# A minibinder interface with head decoration protein D

The target was a Sordariomycetes protein annotated as bacteriophage lambda head decoration protein D, or possibly one domain of it.

Target sequence: MSVSPTSQGQAAIFIPTPNYLFSASVNLGTPLAPIPLLEGGQRIVEPITGGTIGGPGFQATIEGGLAAPIVLNSGDGTKTQLAFIYAYGHAQDGSPFYLEESGIGGGPAQTTRIIMNVGGKFQALQKMYILAQPKVNEAKTLASVECYSVPTPV

Starting binder sequence: MSEAARRKYLRAARGFAEELVRLYRFSGDEEIKRDAIDFLEDLEEEFPGDPDFERLAREARRELAEA

Here is the predicted structure of the unmutated complex.
């Protein structure tokens, strides 16, 4: 007989409140022609050509990467965008960083999660669940991204 | 910097400090405590004499000591 599952019923639901951390400004290059997907929709491919991340807890220069969302069309003409972003560069202390971002939205607004890999004085970012809200300008040359920690159950 | 930018920066600083304190209280990881103290020292150097940042740093140090 294994251990009693006394904590099985979880007494409370944890609903986290996000804490603002930092913002990013991401320069976007010329997209490739849209790539049709086998099951419908399109892959968009936009180079990341540069940018900055700024905030008291994290400052960095974005040196490159890729934004490659999937755009899905519904029968009523509305679009669903699945965000996929990868970027790299250096933090202000010289540490390299690498990030992956994925999420979903309806086009003008998206909610994403960032996995941040960085060492040095910024290494604690790797222990945070980072939620982001990217917005792309009309010309599609710049993404402005607000980033938050979402407290995990501890 | 503008007052709006300063308030946004202060909000980000508070959010980052609160997350580091929470992570330390959960884990007891002394590396996280060191990261938090280093962060607060950097803020105090960046905004010397600013009452909002001084209060933030004082409160965060208290929470770290109580954990």
């Amino acid at each position: 007989m294994s251990v009693s599952p006394t904590s099985q019923g979880q007494a409370a639901i944890f609903i986290p409140t996000p804490n603002y951390l930092f913002s990013a400004s991401v320069n976007l290059g010329t997209p490739l022609a849209p790539i049709p997907l086998l099951e419908g929709g399109q892959r968009i491919v936009e180079p990341i050509t540069g940018g900055t991340i700024g905030g008291p807890g994290f400052q960095a220069t974005i040196e490159g990467g890729l934004a490659a969302p999937i755009v899905l069309n519904s029968g009523d003409g509305t679009k669903t965008q699945l965000a996929f972003i990868y970027a790299y560069g250096h933090a202000q202390d010289g540490s390299p960083f690498y990030l992956e971002e994925s999420g979903i939205g309806g086009g003008p607004a998206q909610t994403t999660r960032i996995i941040m890999n960085v060492g040095g004085k910024f290494q604690a970012l790797q222990k945070m669940y980072i939620l982001a809200q990217p917005k792309v300008n009309e010309a599609k040359t710049l993404a402005s991204v607000e980033c938050y920690s979402v407290p995990t159950p501890v | 910097m503008s007052e709006a930018a300063r308030r946004k920066y202060l909000r980000a600083a508070r959010g980052f400090a609160e997350e580091l304190v929470r992570l330390y209280r959960f884990s007891g990881d002394e590396e996280i405590k060191r990261d938090a103290i280093d962060f607060l020292e950097d803020l105090e150097e960046e905004f010397p004499g600013d009452p909002d940042f001084e209060r933030l740093a004082r409160e965060a140090r208290r929470e770290l000591a109580e954990a």

All structures and binding outcomes described here were predicted by computation, and none was measured in an experiment.

## Polar contacts and the surface around target Pro56

Trial 1 made the swap p.Glu31Asp in the binder's second helix, and predicted affinity was essentially unchanged. Glu31 had only grazed target Gln123, and the shorter aspartate found no steady partner, so there was apparently little to lose. The starting design remained the current lead.

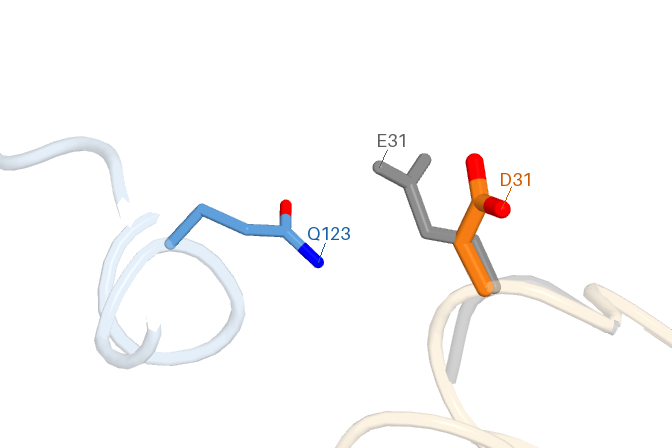
The p.Glu31Asp swap beside target Gln123, with the old side chain in gray, the new one in orange and the target's residues in blue. The close-ups each come from a single predicted structure, whose polar contacts are dashed; the discussion ignores those that don't recur across predictions.

With p.Glu19Met in the first helix, trial 2 came out far behind in the prediction. Glu19 had rested against target Met128 and Ser149, whereas the variant could not be placed reliably on the target. Methionine has similar reach but no charge, which suggested a role for the carboxylate.

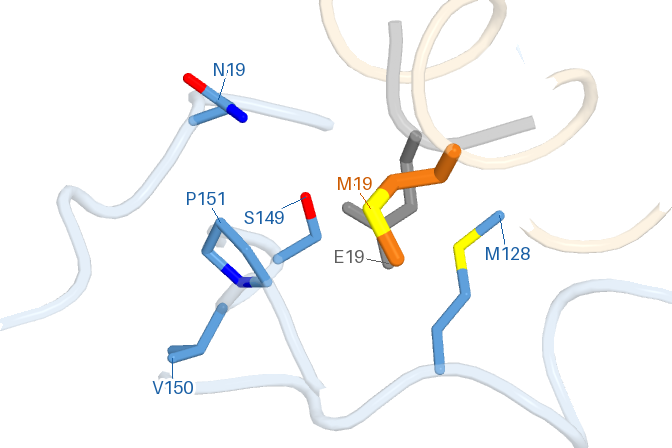
The p.Glu19Met swap near target Asn19, Met128 and Ser149.

Trial 3 introduced p.Tyr9Lys, also in the first helix, and predicted affinity decreased sharply. The tyrosine had lain against Gly55 and Pro56 of a target loop. Lysine only brushed Pro56, and binder Phe16 lost contact with target Leu125. Aromatic rings stack well against proline, and a flexible, charged chain was probably a poor substitute.

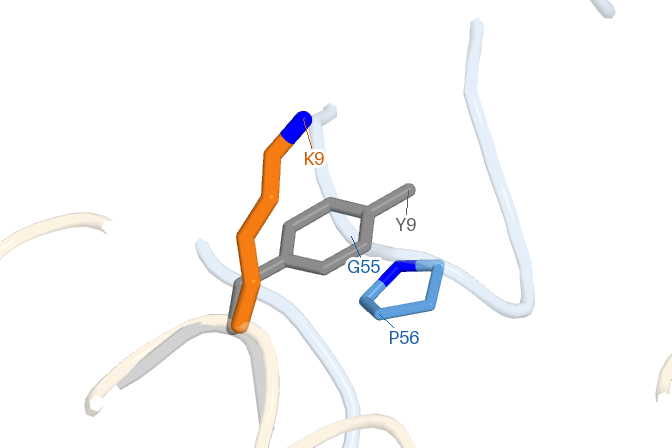
The p.Tyr9Lys swap beside target Gly55 and Pro56.

Trial 4 combined p.Lys8Ser, p.Phe26Met and p.Asp35Leu, and was predicted to bind worse. Ser8 gave up the lysine's salt bridge to target Glu146 and most of its contact with target Tyr20. Met26 still met target Val154, while Leu35 traded a hydrogen bond to target Gln123 for packing against that residue and Lys121. Binder Phe39 also lost target Gly57. No single swap could be blamed.

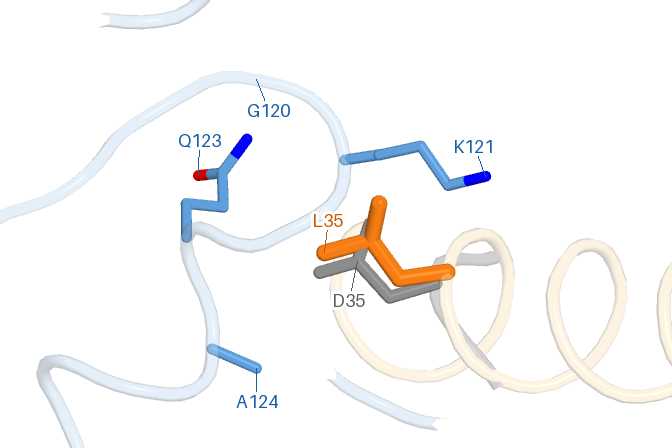
The p.Asp35Leu swap of trial 4, near target Lys121 and Gln123.

Predicted affinity decreased steeply with p.Ala12Leu in trial 5. Both side chains at this first-helix position touched target Tyr20, Leu21 and Pro56, but their neighbours' contacts changed. Binder Lys8 left target Tyr20 and hydrogen-bonded to target Ser23, while binder Glu19 gained hydrogen bonds to target Asn19 and Ser149. The added bulk may have disturbed a close fit in a way the new bonds could not offset.

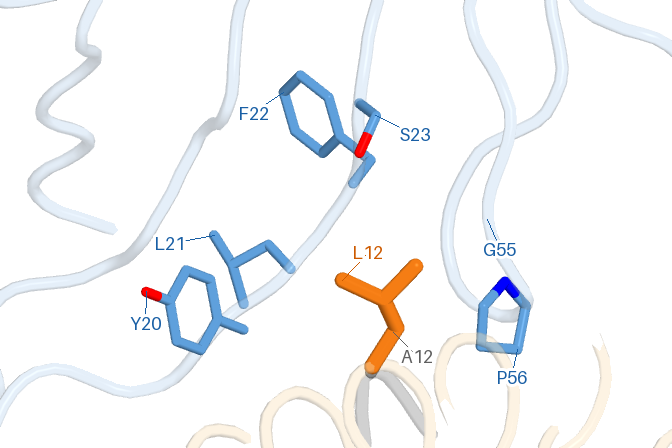
The p.Ala12Leu swap among target Tyr20, Leu21 and Pro56.

In trial 6, p.Ala13Ser, p.Leu23Val and p.Phe39Leu together were predicted to bind far worse. Ala13 and Phe39 had both contacted target Pro56, with Phe39 also reaching Gly57, and Leu23 had leaned on target Lys127 and Met128. The variant had no dependable bound arrangement. Reduced nonpolar contact was a plausible cause, but the swaps could not be separated.

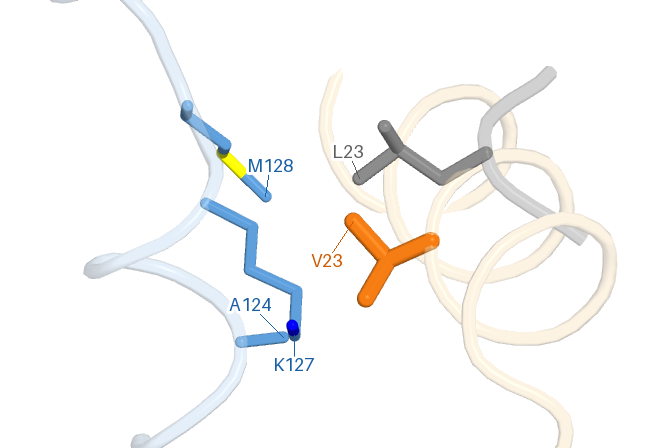
The p.Leu23Val swap near target Ala124, Lys127 and Met128.

Trial 7 carried p.Phe39Thr alone and came out far behind in the prediction. Where the second-helix ring had covered target Pro56 and Gly57, threonine gave no convincing complex. A small, polar side chain probably could not cover the same surface, and its β-branching is also less suited to a helix.

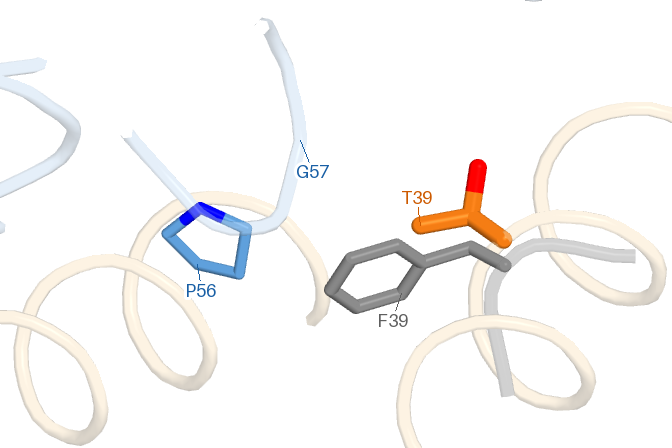
The p.Phe39Thr swap beside target Pro56 and Gly57.

Trial 8, p.Tyr9Arg, brought a large decrease in predicted affinity. Without the tyrosine that had met target Gly55 and Pro56, the binder's placement became uncertain. Both lysine and arginine had now fared badly here, suggesting that this loop preferred a broad ring to a long cation.

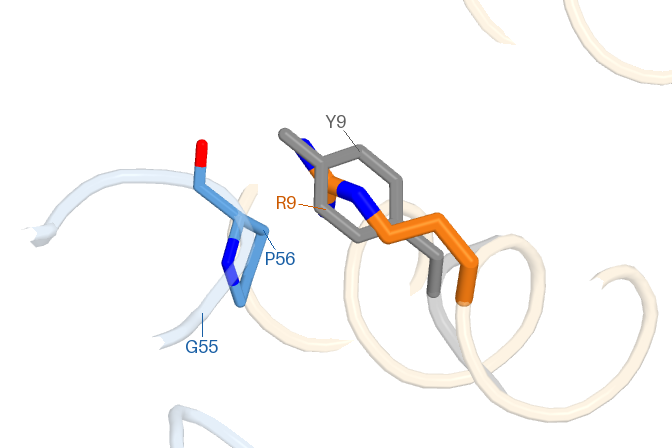
The p.Tyr9Arg swap next to target Gly55 and Pro56.

## The patches at target Gln123 and Val154

Trial 9 joined p.Gly15Ser, p.Phe26Arg and p.Asp35Val, and predicted affinity decreased. Ser15 made fuller contact with target Asn19 than glycine had, Arg26 left target Val154 and hydrogen-bonded to Thr152, and Val35 touched target Gln123 without the former hydrogen bond. Binder Glu31 gained a hydrogen bond to that glutamine, but binder Phe16, Glu19 and Phe39 lost target Leu125, Ser149 and Gly57, respectively. These scattered losses may have outweighed the gains. The starting design was still the current lead.

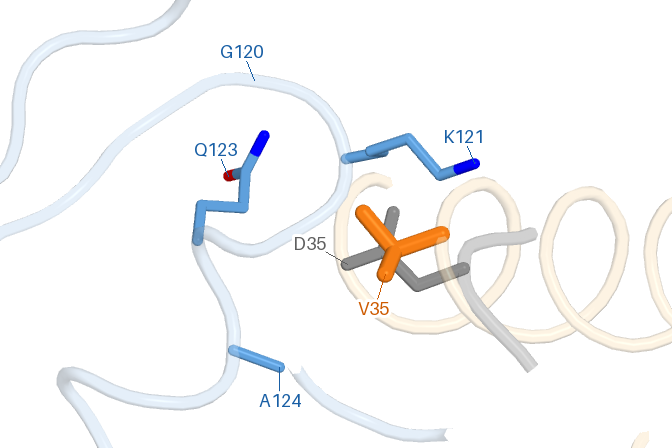
The p.Asp35Val swap near target Lys121, Gln123 and Ala124.

Trial 10 made p.Asp35Leu by itself, and the design was predicted to bind better. In place of the aspartate's hydrogen bond to target Gln123, the second-helix leucine settled against target Lys121 and Gln123. Both have methylene groups beneath their polar tips, and covering these may have been worth more than a bond for which water competes. The swap entered the current lead, and it implied that the setback in trial 4 involved one or both accompanying swaps.

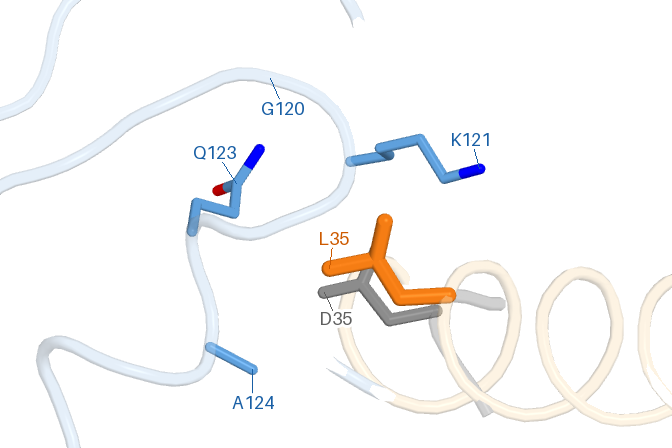
The p.Asp35Leu swap of trial 10, with target Gly120, Lys121, Gln123 and Ala124.

With p.Phe26Ala, late in the first helix, trial 11 came out ahead in the prediction. In the current lead, Phe26 had merely skimmed target Pro153, whereas alanine sat against target Val154. A methyl group perhaps fitted this end of the target more easily than a poorly engaged ring. Ala26 was carried forward with Leu35.

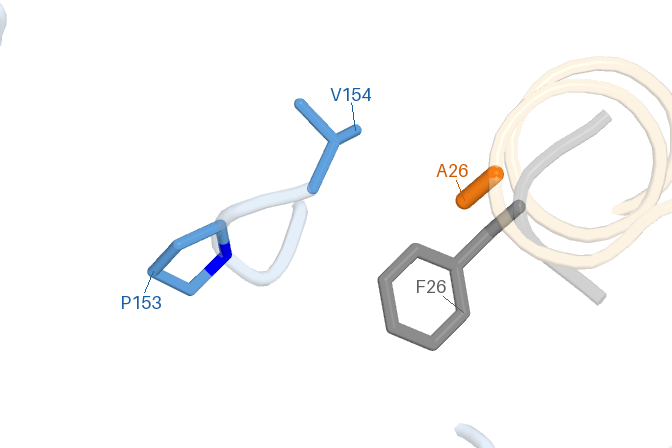
The p.Phe26Ala swap beside target Pro153 and Val154.

## The first helix along the target's strands and tail

Trial 12 brought together p.Gly15Asn, p.Phe16Tyr and p.Ala57Val, and predicted affinity increased. Gly15 had scarcely reached the target strand from Asn19 to Leu21, but asparagine lay against Asn19 and hydrogen-bonded to the backbone of Tyr20. Tyr16 retained target Leu21, Gly57 and Met128 while losing Leu125, and binder Phe39 lost target Gly57. Position 57, in the binder's third helix, made no lasting target contact before or after. The backbone bond was a plausible, though unisolated, source of the gain. All three swaps joined the current lead.

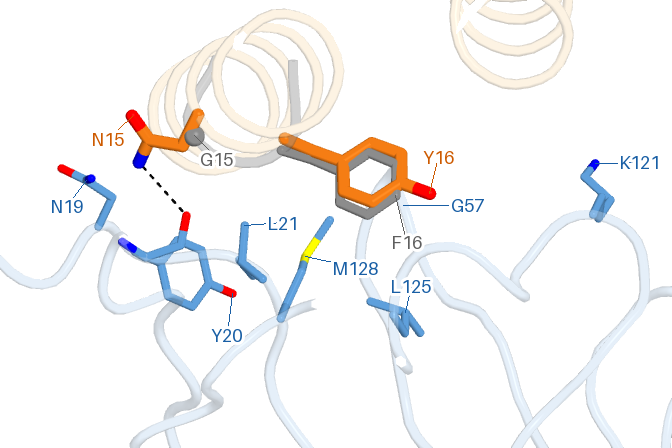
The p.Gly15Asn and p.Phe16Tyr swaps near target Asn19, Tyr20, Leu21 and Met128.

The p.Lys8Tyr variant of trial 13 was predicted to bind worse. Tyrosine preserved the contact with target Tyr20 but replaced the salt bridge to target Glu146 with a hydrogen bond. A positive charge seemed useful opposite this carboxylate, consistent with the serine variant in trial 4.

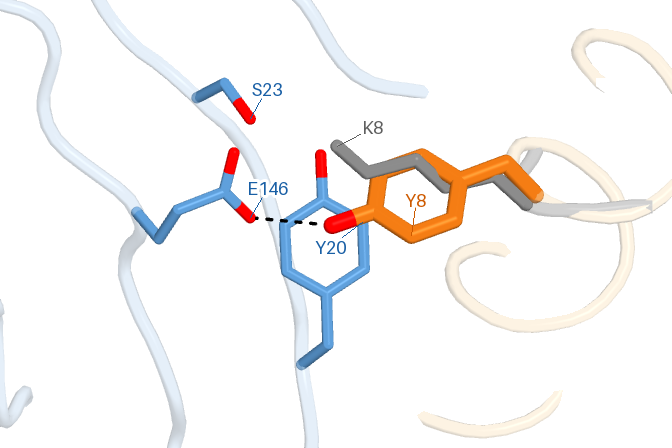
The p.Lys8Tyr swap among target Tyr20, Ser23 and Glu146.

Trial 14, p.Arg11Glu, finished about level in the prediction. Arginine and glutamate each made only glancing contact with target Tyr20. Tolerance of a full charge reversal suggested a peripheral position, and the current lead kept Arg11.

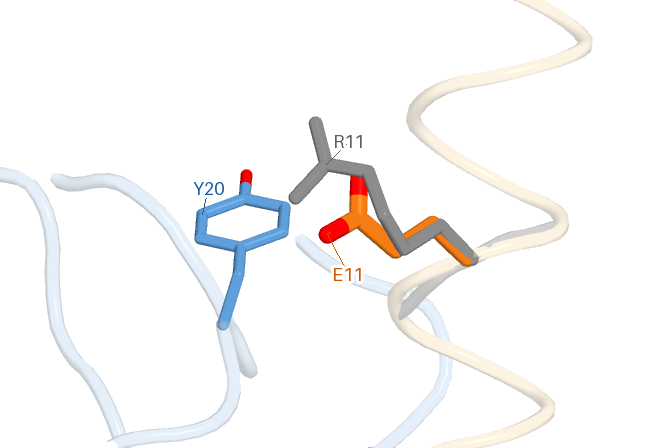
The p.Arg11Glu swap beside target Tyr20.

When trial 15 combined p.Asn15Tyr, p.Tyr16Leu and p.Glu19Met, predicted affinity decreased greatly. The swaps removed the amide bonded to target Tyr20, the ring against target Leu21, Gly57 and Met128, and the glutamate beside target Met128 and Ser149. No trustworthy complex emerged. Because p.Glu19Met had been very damaging alone, the result said little about the other two swaps.

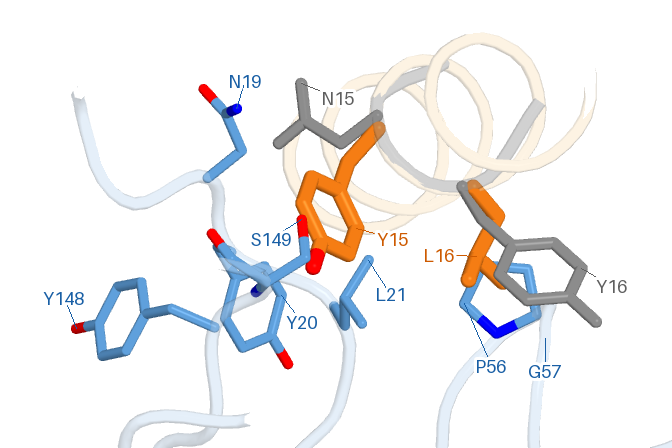
The p.Asn15Tyr and p.Tyr16Leu swaps, laid onto the earlier design's pose, near target Asn19, Tyr20, Leu21 and Gly57.

Trial 16 introduced p.Arg22His, and predicted affinity held roughly steady. Arginine had contacted target Pro151 and hydrogen-bonded to target Thr152, including its backbone. Histidine kept only the backbone bond and reached target Val154, which binder Ala26 no longer touched. The exchanges appeared to balance, and Arg22 stayed.

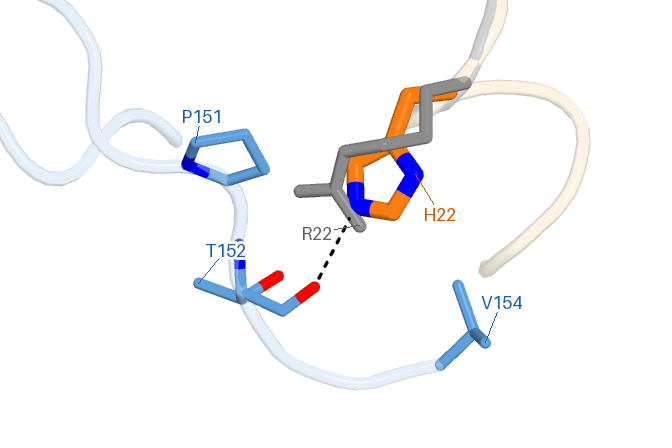
The p.Arg22His swap near target Pro151, Thr152 and Val154.

The reversion p.Tyr16Phe in trial 17 was predicted to bind about as well as the current lead. Either ring met target Leu21, Gly57 and Met128, so the hydroxyl seemed dispensable. This strengthened the case for Asn15 in trial 12, although Val57 was never tested alone. Tyr16 was retained.

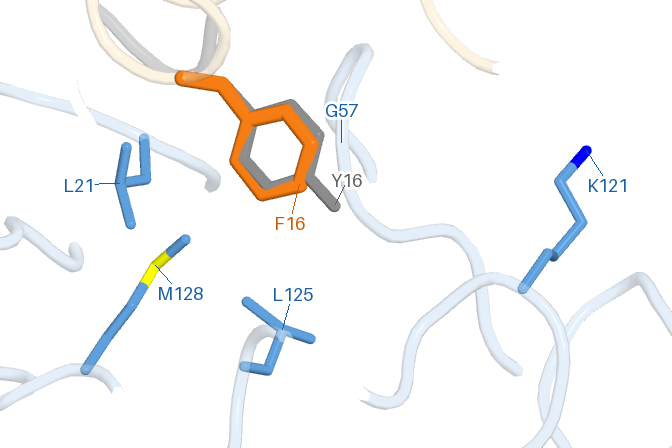
The p.Tyr16Phe swap among target Leu21, Gly57 and Met128.

Trial 18 made p.Tyr9Phe, p.Asn15Gly and p.Glu31Gln, and came out far behind in the prediction. Phe9 kept target Pro56 but lost Gly55, while Gly15 forfeited the backbone bond to target Tyr20 and most contact with Asn19. Gln31 gained a hydrogen bond to target Gln123, and binder Arg22 lost one to target Thr152. The losses at positions 9 and 15 were likely contributors, though their shares were unknown.

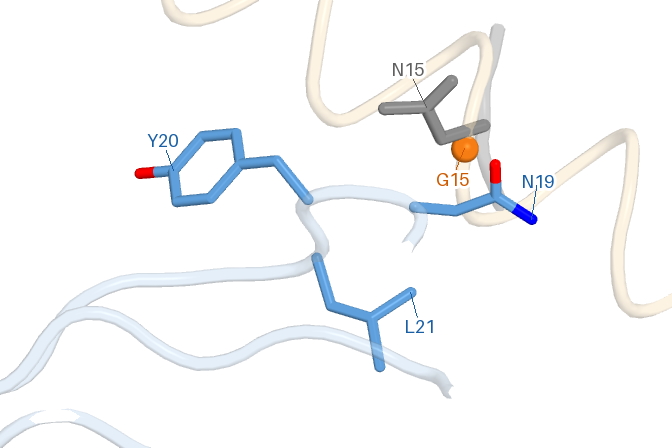
The p.Asn15Gly swap beside target Asn19, Tyr20 and Leu21.

## The interface as a whole

The best design was that of trial 12, carrying p.Gly15Asn, p.Phe16Tyr, p.Phe26Ala, p.Asp35Leu and p.Ala57Val. It was predicted to bind far better than the starting design, and its interface was modelled with confidence.

Final binder sequence: MSEAARRKYLRAARNYAEELVRLYRASGDEEIKRLAIDFLEDLEEEFPGDPDFERLVREARRELAEA

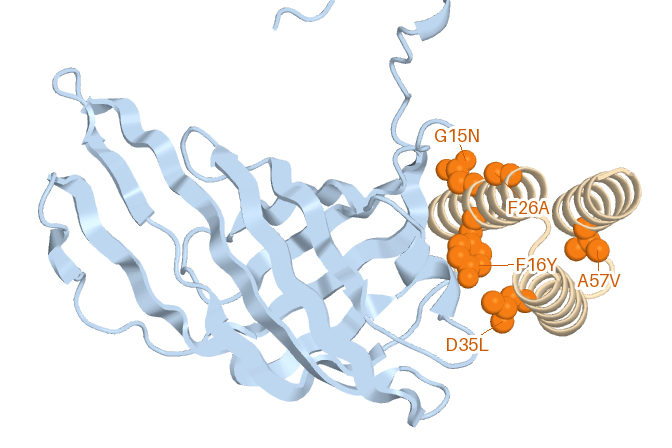
The final complex, with the target in pale blue, the binder in pale orange and the side chains that differ from the start as orange spheres.

The predictions favored a closely fitted, largely nonpolar core around target Leu21 and Pro56: tyrosine at binder position 9, phenylalanine at 39, either ring at 16 and a small alanine at 12. Around it, they favored glutamate at 19, lysine at 8 opposite target Glu146, leucine at 35 against target Lys121 and Gln123, and alanine at 26 near target Val154. Asparagine at 15 probably helped by bonding to the target's backbone.

Binder Ala13, Leu23 and Ile32 added packing, and Asp29 and Asp42 paired with target Lys127 and Lys121, respectively, but none of these was varied alone. Binder positions 11, 22 and 31 tolerated the single swaps tried. The predictions argued against extra bulk at 12, long cations at 9, a small polar residue at 39, methionine at 19 and loss of the positive charge at 8.